# Fitting a three-helix minibinder to a greasy groove ringed with charge

The target is a DUF1285 domain-containing protein from Gammaproteobacteria, and the binder is a 70-residue minibinder built from three helices. Every pose and every verdict below is computed from predicted structures, not measured at the bench, so whether any of these designs really binds is unknown.

Target sequence: MLCIIGSYWSAFRSLRVDLKDIEKTVLALDEYPVEKWNPKLCEGVEFFIDGEAEWFYNGSKINRKKMVQLFSKLLKWEEGKYYVVTPIEKIPVTIEKEAFLMIDYKKEGADYYFQTNTEEWVKLSQEHALSVETVNDQPYPKIKLKEHICGLLSRNIFYKIVEESQQEGESMYLESAGNKFYLS

Starting binder sequence: QLSEKEEFMEFMIDLFLELKEEAEEDGEEDDADIIQAFKEFLEEMAENDDDDPEVFREIFSDFIEFFAKR

Predicted complex (target, then binder):
Amino acid sequence: MLCIIGSYWSAFRSLRVDLKDIEKTVLALDEYPVEKWNPKLCEGVEFFIDGEAEWFYNGSKINRKKMVQLFSKLLKWEEGKYYVVTPIEKIPVTIEKEAFLMIDYKKEGADYYFQTNTEEWVKLSQEHALSVETVNDQPYPKIKLKEHICGLLSRNIFYKIVEESQQEGESMYLESAGNKFYLS
Amino acid sequence: QLSEKEEFMEFMIDLFLELKEEAEEDGEEDDADIIQAFKEFLEEMAENDDDDPEVFREIFSDFIEFFAKR
Repeated sequence: MLCIIGSYWSAFRSLRVDLKDIEKTVLALDEYPVEKWNPKLCEGVEFFIDGEAEWFYNGSKINRKKMVQLFSKLLKWEEGKYYVVTPIEKIPVTIEKEAFLMIDYKKEGADYYFQTNTEEWVKLSQEHALSVETVNDQPYPKIKLKEHICGLLSRNIFYKIVEESQQEGESMYLESAGNKFYLS
Repeated sequence: QLSEKEEFMEFMIDLFLELKEEAEEDGEEDDADIIQAFKEFLEEMAENDDDDPEVFREIFSDFIEFFAKR
């Protein structure tokens, strides 16, 4: 019995490894085909992501980084709401600010890179654009990671990039990947 | 083509293997043993012909609750 189960899952896993290798050049956020999964809504459970991108499940904080990394890859935007989805279930998610927090940055050559709270680096570019809105009379700087999913810049990181920004009259911007990204 | 149950089982097996490896690397052997027990329970459920999705949702919820408390 155990040998039969192990044999079945070994064959199944081998097939999945081939698919994962094909997807290796995609962002980690695209690792799972969440758009293909249309499961039923799971009632009585929920995720919450606070303004510091900390995750909670039914009011209990998720302390393991690997679990946060996993759930962040399972986020799906559907008809104005966020969900964590698997092949068989869909769990509603309430997000206070943004799903990710940008916690570090670096410049390599002419390009800027920002690091998520899940330790992934993203190149500032047209695909991953930085924008600054005004919310409650405060700057709200965010980077697009994928459609409907952004990383909010921490206040410390935002002030540092303002100090390094290039100025053109009263405008400030970062230059990356051949494009300008305005801070003001 | 994989069924929804088979996709979920593949997903859960991969998750448990990654989390067990992390627990072993962090020296948290009790957590690694518990994760292995969840994986073995899931593998037994995969052998069943009963495709009740509520059972698999309960396993996923129980797993999350376990890690949320630690």

The site poses a mixed chemical problem. Its middle is greasy: M67, L70, F71 and L74 line a target helix, and T86, P87, I88 and I91 continue the surface along a neighboring strand and loop. Around this lie aromatic residues with polar edges, Y32, W37 and Y57, and a good deal of positive charge from K36, K66 and R64. E31 and E89 add isolated negative spots. A binder has to bury oil in the center while keeping its charges in order at the rim. The starting design presents helix 1 and helix 3 to this surface, with helix 2 mostly behind them.

## L2->T, E6->L and F8->L

The predicted binding outlook for this triple mutant is strongly negative. In the working design, F8 on helix 1 lies against the target's P87 and I88, while L2, in the leading loop, and E6 have no steady contact. With all three mutations, the model no longer settles on a credible placement. Leucine keeps position 8 greasy but gives up the flat aromatic ring, which may matter beside P87, though the other two changes could share the blame. None is carried forward.

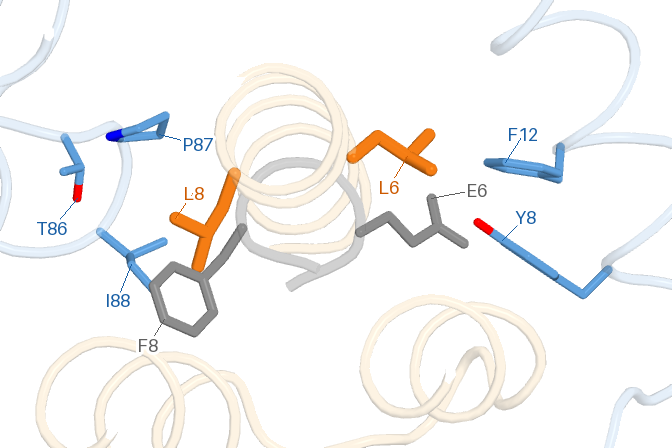
Close-up of F8->L and E6->L near the target's Y8, F12, T86, P87 and I88, with old side chains gray, new ones orange and target residues blue. Throughout, dashed lines are the polar contacts of just the one model drawn; some don't hold up in repeat predictions, and the text doesn't count them.

## E6->M and E43->D

With E6->M and E43->D in place, the target is predicted to be engaged about as well as by the working design. E6 touches nothing steadily before or after. On helix 2, E43 rests against the target's I5, and the shorter D43 loses that contact. The pose also shifts: D31 gives up its salt bridge with R64, while D14 gains a hydrogen bond to Y32. Gains and losses plausibly offset each other. The working design stays unchanged.

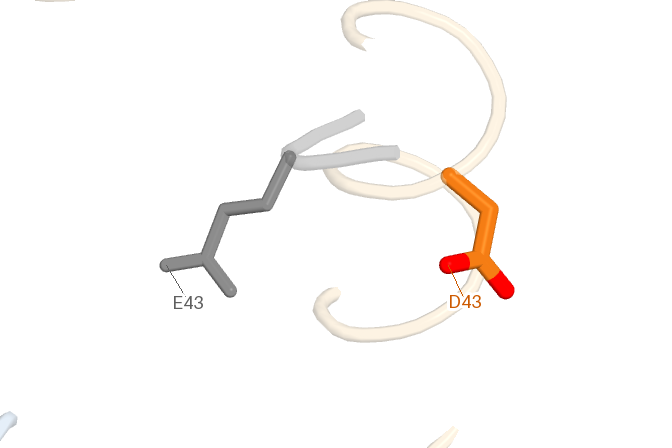
Close-up of E43->D, with the old binder laid onto the new pose and no target residue close enough to be drawn.

## E4->R, E10->W and E43->R

If the binder acquires these three mutations, its complex with the target is predicted to be far less stable. E4 and E10 sit on helix 1, the first only grazing P87 and I88, the second resting on F12; E43 on helix 2 meets I5. The mutant has no trustworthy pose to compare. Swapping two acids for arginines adds positive charge facing an already basic target, a possible cause, but the large W10 cannot be separated from it. The mutations are dropped.

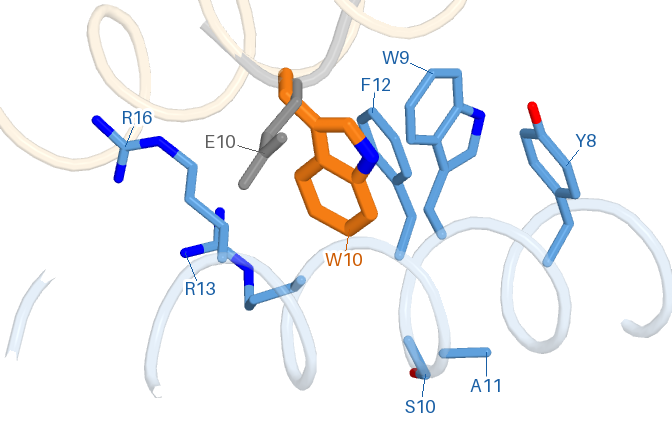
Close-up of E10->W, with the mutant laid onto the earlier design's pose, near the target's W9, F12, R13 and R16.

## A46->W and F60->L

The predicted binding outlook for this double mutant is strongly negative. F60, on helix 3, covers the target's T86 and E89, whereas A46 on helix 2 has no steady contact. Once both change, the predicted interface is lost. L60 offers a smaller greasy surface than the ring it replaces, which may weaken the center, but the bulky W46 may be just as disruptive. The working design keeps A46 and F60.

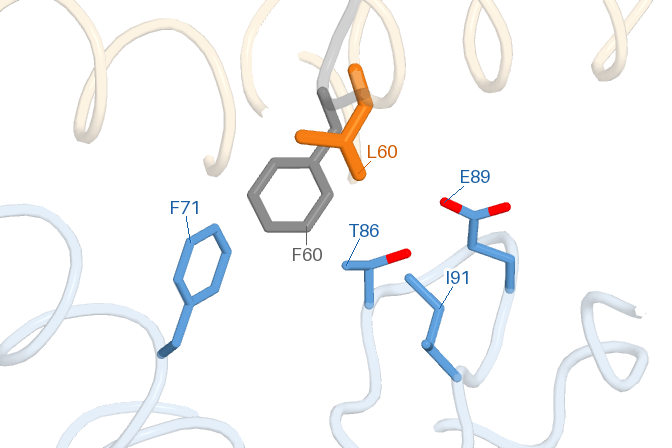
Close-up of F60->L near the target's F71, T86, E89 and I91.

## S61->F

With S61->F in place, the target is predicted to be engaged worse than by the working design. S61 is on helix 3, where it hydrogen-bonds to the target's Y57. Phenylalanine's side chain cannot make such a bond and needs much more room, and the model finds no dependable placement for it. Here the mutation stands alone, so the loss belongs to it. S61 stays.

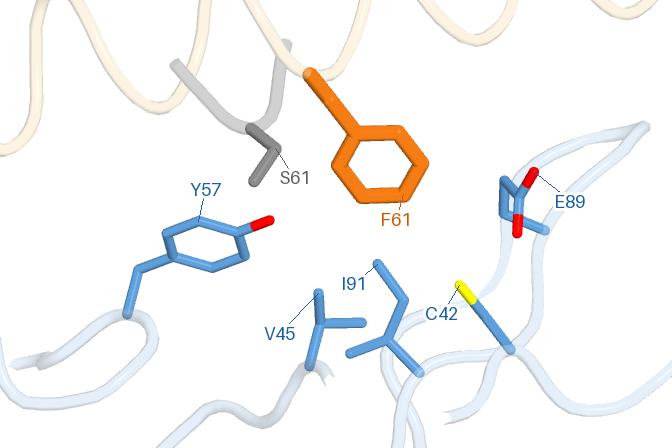
Close-up of S61->F near the target's C42, V45, Y57, E89 and I91.

## E22->D and F56->M

If the binder acquires E22->D and F56->M, the complex is predicted to be more stable than the working design's. On helix 1, E22 lies along K66; D22 keeps that contact and adds a salt bridge with R64. On helix 3, F56 only brushes I88, while M56 packs against it properly. An acid near two basic residues and a greasy side chain on isoleucine both make chemical sense, but the two effects are not separated. Both mutations enter the working design.

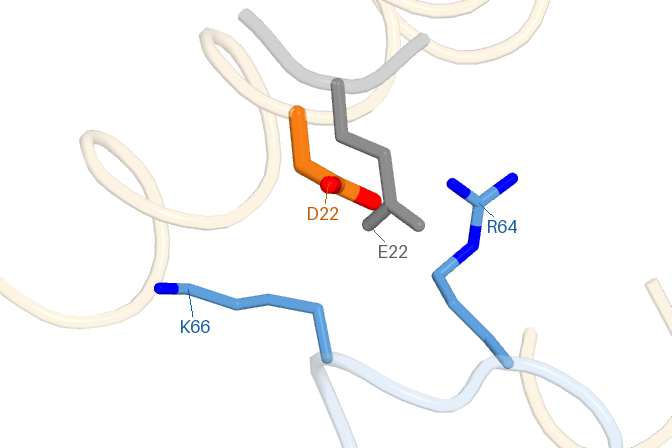
Close-up of E22->D near the target's R64 and K66.

## A68->K

The predicted binding outlook for A68->K is strongly positive. Near the end of helix 3, A68 rests on the target's I62. K68 keeps that contact, and its side chain hydrogen-bonds to S60 and to the backbone of Y57, while its own backbone pairs with that of N63. The salt bridge between D22 and R64 disappears, yet the prediction still improves greatly. The likely reason is that a long, polar side chain can satisfy this loop in ways alanine cannot. K68 joins the working design.

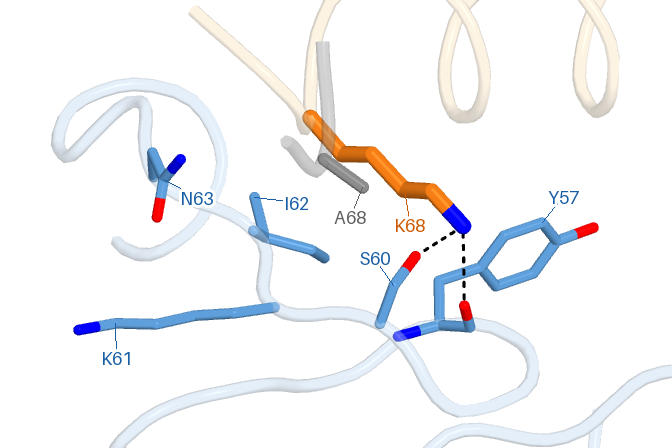
Close-up of A68->K near the target's Y57, S60, K61, I62 and N63.

## F8->L and F11->W

With F8->L and F11->W in place, the target is predicted to be engaged far worse than by the working design. Both positions are on helix 1. F8 spans T86, P87 and I88, but L8 reaches only I88. W11 keeps L74, T86 and P87 but loses Y32. The reduced aromatic coverage at position 8 may contribute, though most of the interface survives and the contacts do not fully explain so large a drop. F8 and F11 remain.

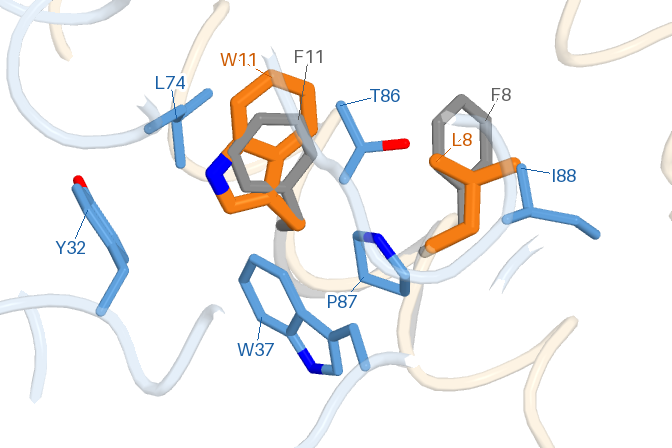
Close-up of F11->W and F8->L, with the old binder laid onto the new pose, near the target's Y32, W37, L74, T86, P87 and I88.

## D31->V, S61->A and R70->Q

If the binder acquires these three mutations, the complex is predicted to be more stable than the working design's. On helix 2, V31 gives up a salt bridge with R64; on helix 3, A61 loses the hydrogen bond to Y57 and merely grazes it. In the tail, R70 sits uncomfortably close to R64, and Q70 instead packs on N63. Removing that like-charge clash may help, but the pose shifts and the credit cannot be divided. All three mutations are carried forward.

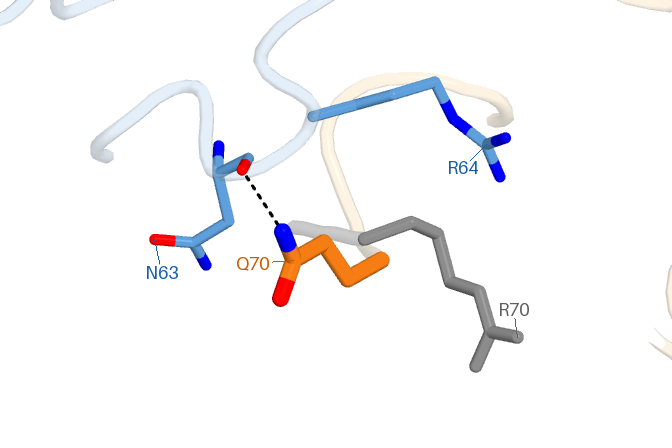
Close-up of R70->Q, with the old binder laid onto the new pose, near the target's N63 and R64.

## E4->Y and K39->L

The predicted binding outlook for this double mutant is strongly negative. E4 on helix 1 now packs on the target's I88, and K39 on helix 2 lies against W9. With Y4 and L39, no reliable pose emerges. Both mutations trade charge for greasier surface, which could favor misplaced contacts, but nothing here shows which one does the harm. E4 and K39 stay.

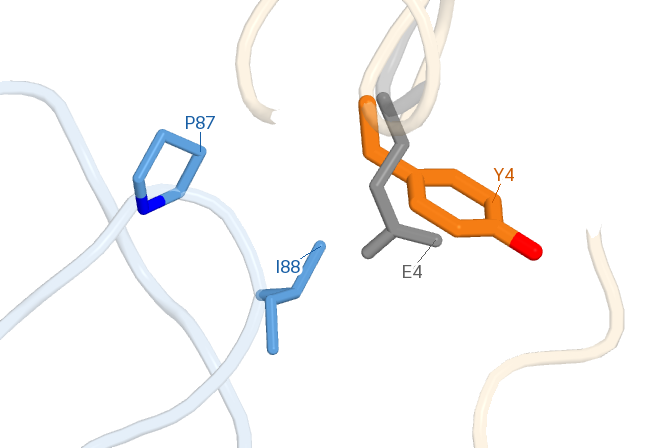
Close-up of E4->Y, with the mutant laid onto the earlier design's pose, near the target's P87 and I88.

## L15->M, F38->R and E65->V

With L15->M, F38->R and E65->V in place, the target is predicted to be engaged better than by the working design. On helix 1, M15 keeps L15's contact with L70 and adds Y32. On helix 2, R38 abandons the target's W9 and F12; on helix 3, V65 only skims Y57, where E65 packed. The flexible, greasy methionine suits its surroundings, but the gain belongs to the set. All three mutations join the working design.

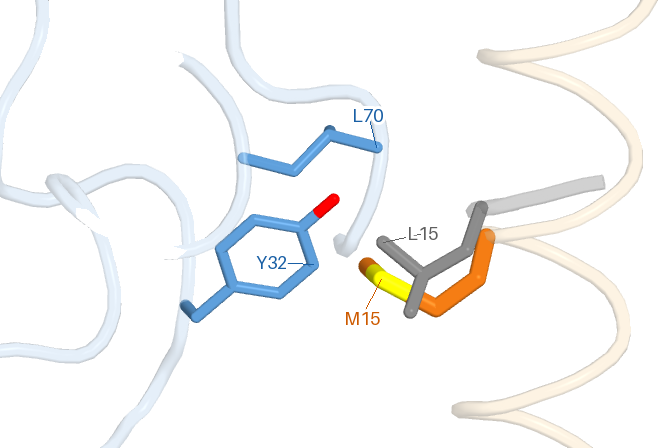
Close-up of L15->M near the target's Y32 and L70.

## E7->Q, A32->V and E44->S

If the binder acquires these three mutations, the complex is predicted to be about as stable as before. E7, on helix 1, forms a salt bridge with the target's K36 and packs on P87; the uncharged Q7 keeps only P87. Positions 32 and 44, on helix 2, have no steady contact in either version. The contacts don't show what makes up for the lost salt bridge. The working design is unchanged.

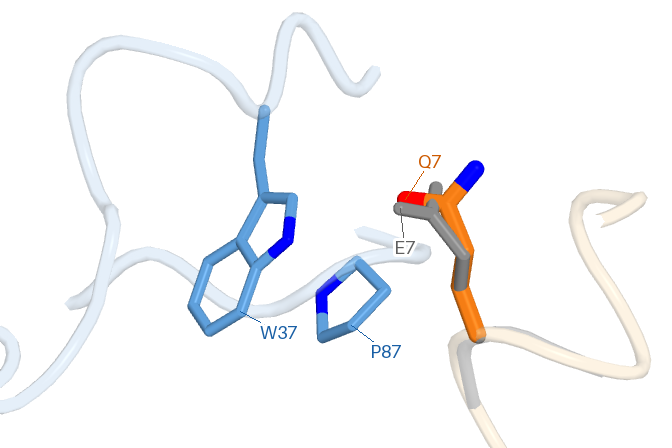
Close-up of E7->Q, with the old binder laid onto the new pose, near the target's W37 and P87.

## K69->N

The predicted binding outlook for K69->N is neutral. In the loop after helix 3, K69 hydrogen-bonds to R64 through its backbone. N69 has a hydrogen bond to N63 instead. One polar contact replaces another, which plausibly explains the even result. K69 is retained.

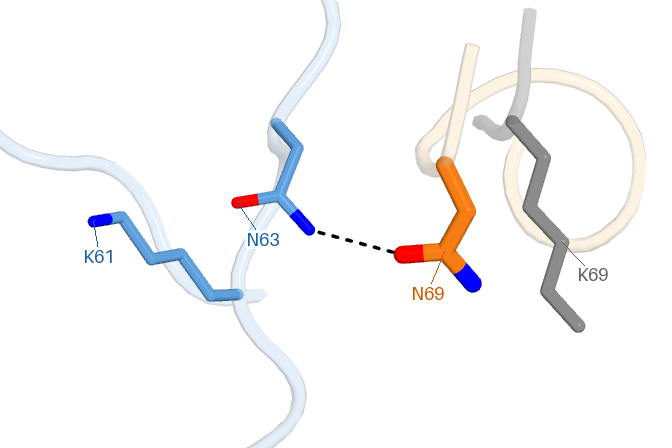
Close-up of K69->N near the target's K61 and N63.

## L2->M, L19->E and I64->V

With these three mutations in place, the target is predicted to be engaged far worse than by the working design. L19, on helix 1, packs on K66, and I64, on helix 3, packs on Y57 and F71; L2 has no steady contact. The mutant's pose cannot be trusted. E19 puts charge where a greasy side chain was, and V64 is smaller than isoleucine, so either could weaken the packing. All three original residues stay.

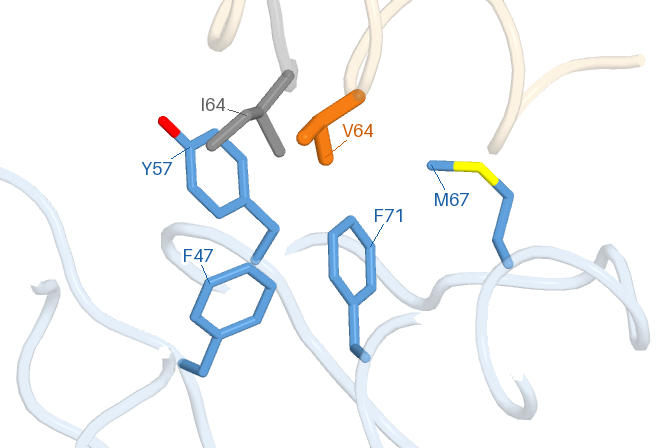
Close-up of I64->V near the target's F47, Y57, M67 and F71.

## E7->Q

If the binder acquires E7->Q alone, the complex is predicted to be less stable than the working design's. Q7 still packs on P87 and gains a hydrogen bond to W37, but the salt bridge with K36 is gone. Elsewhere, E4 leaves I88 and D30 loses its salt bridge with R64. Losing the negative charge beside a lysine is a likely cause, although the same mutation made little difference alongside A32->V and E44->S. E7 stays.

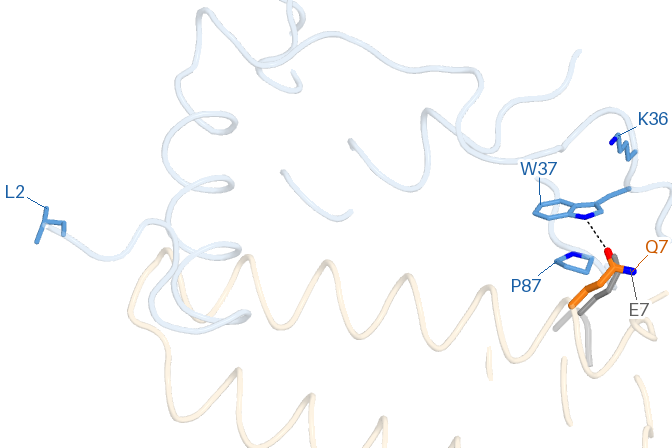
Close-up of E7->Q near the target's L2, K36, W37 and P87.

## The final design

The best design is the one reached with L15->M, F38->R and E65->V, which also carries E22->D, F56->M, A68->K, D31->V, S61->A and R70->Q. It is predicted to bind far better than the start, with a confidently modelled interface.

Final binder sequence: QLSEKEEFMEFMIDMFLELKEDAEEDGEEDVADIIQARKEFLEEMAENDDDDPEVMREIFADFIVFFKKQ

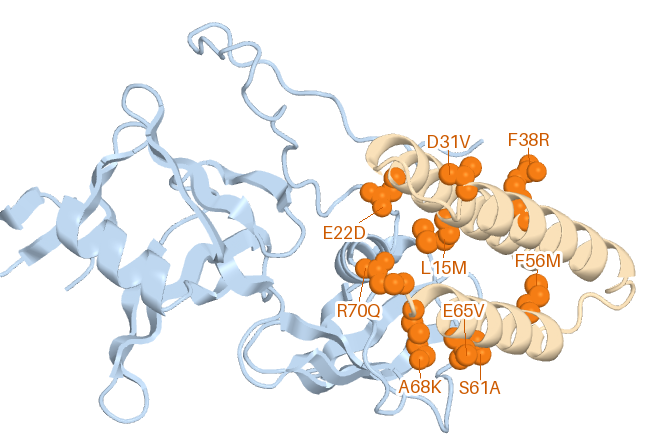
The whole final complex, with the target pale blue, the binder pale orange, and side chains that differ from the start shown as orange spheres.

## What this target wants from a binder

The predictions favor a greasy core carried by helices 1 and 3. F8, F11 and M15 cover I88, the T86–P87 stretch, L74, L70 and Y32, while F60 and I64 reach T86, I91, F71 and Y57. Keeping phenylalanine at 8, 11 and 60 and isoleucine at 64 looks prudent, but every substitution tried there came with others, so the need for those exact residues is unproven. M56 adds a plausible greasy contact with I88.

At the rim, the clearest lesson is K68: a long side chain that can hydrogen-bond suits the S60–N63 loop, and it earns its large predicted gain alone. An acid at position 7 is favored opposite K36, with some doubt because its loss is tolerated in one combination. An acid at 22 suits K66, though its salt bridge with R64 does not last.

Position 61 is best kept small: phenylalanine is predicted to hurt there, while alanine is accepted within an improved set. Arginine near R64 is worth avoiding on charge grounds, though the gain on removing R70 is shared. Position 4 is best left as glutamate, since both replacements sit in failed combinations, while position 69 seems tolerant. In short, the predictions favor aromatic and aliphatic bulk over the groove, acids facing the lysines, and a lysine reaching the polar loop.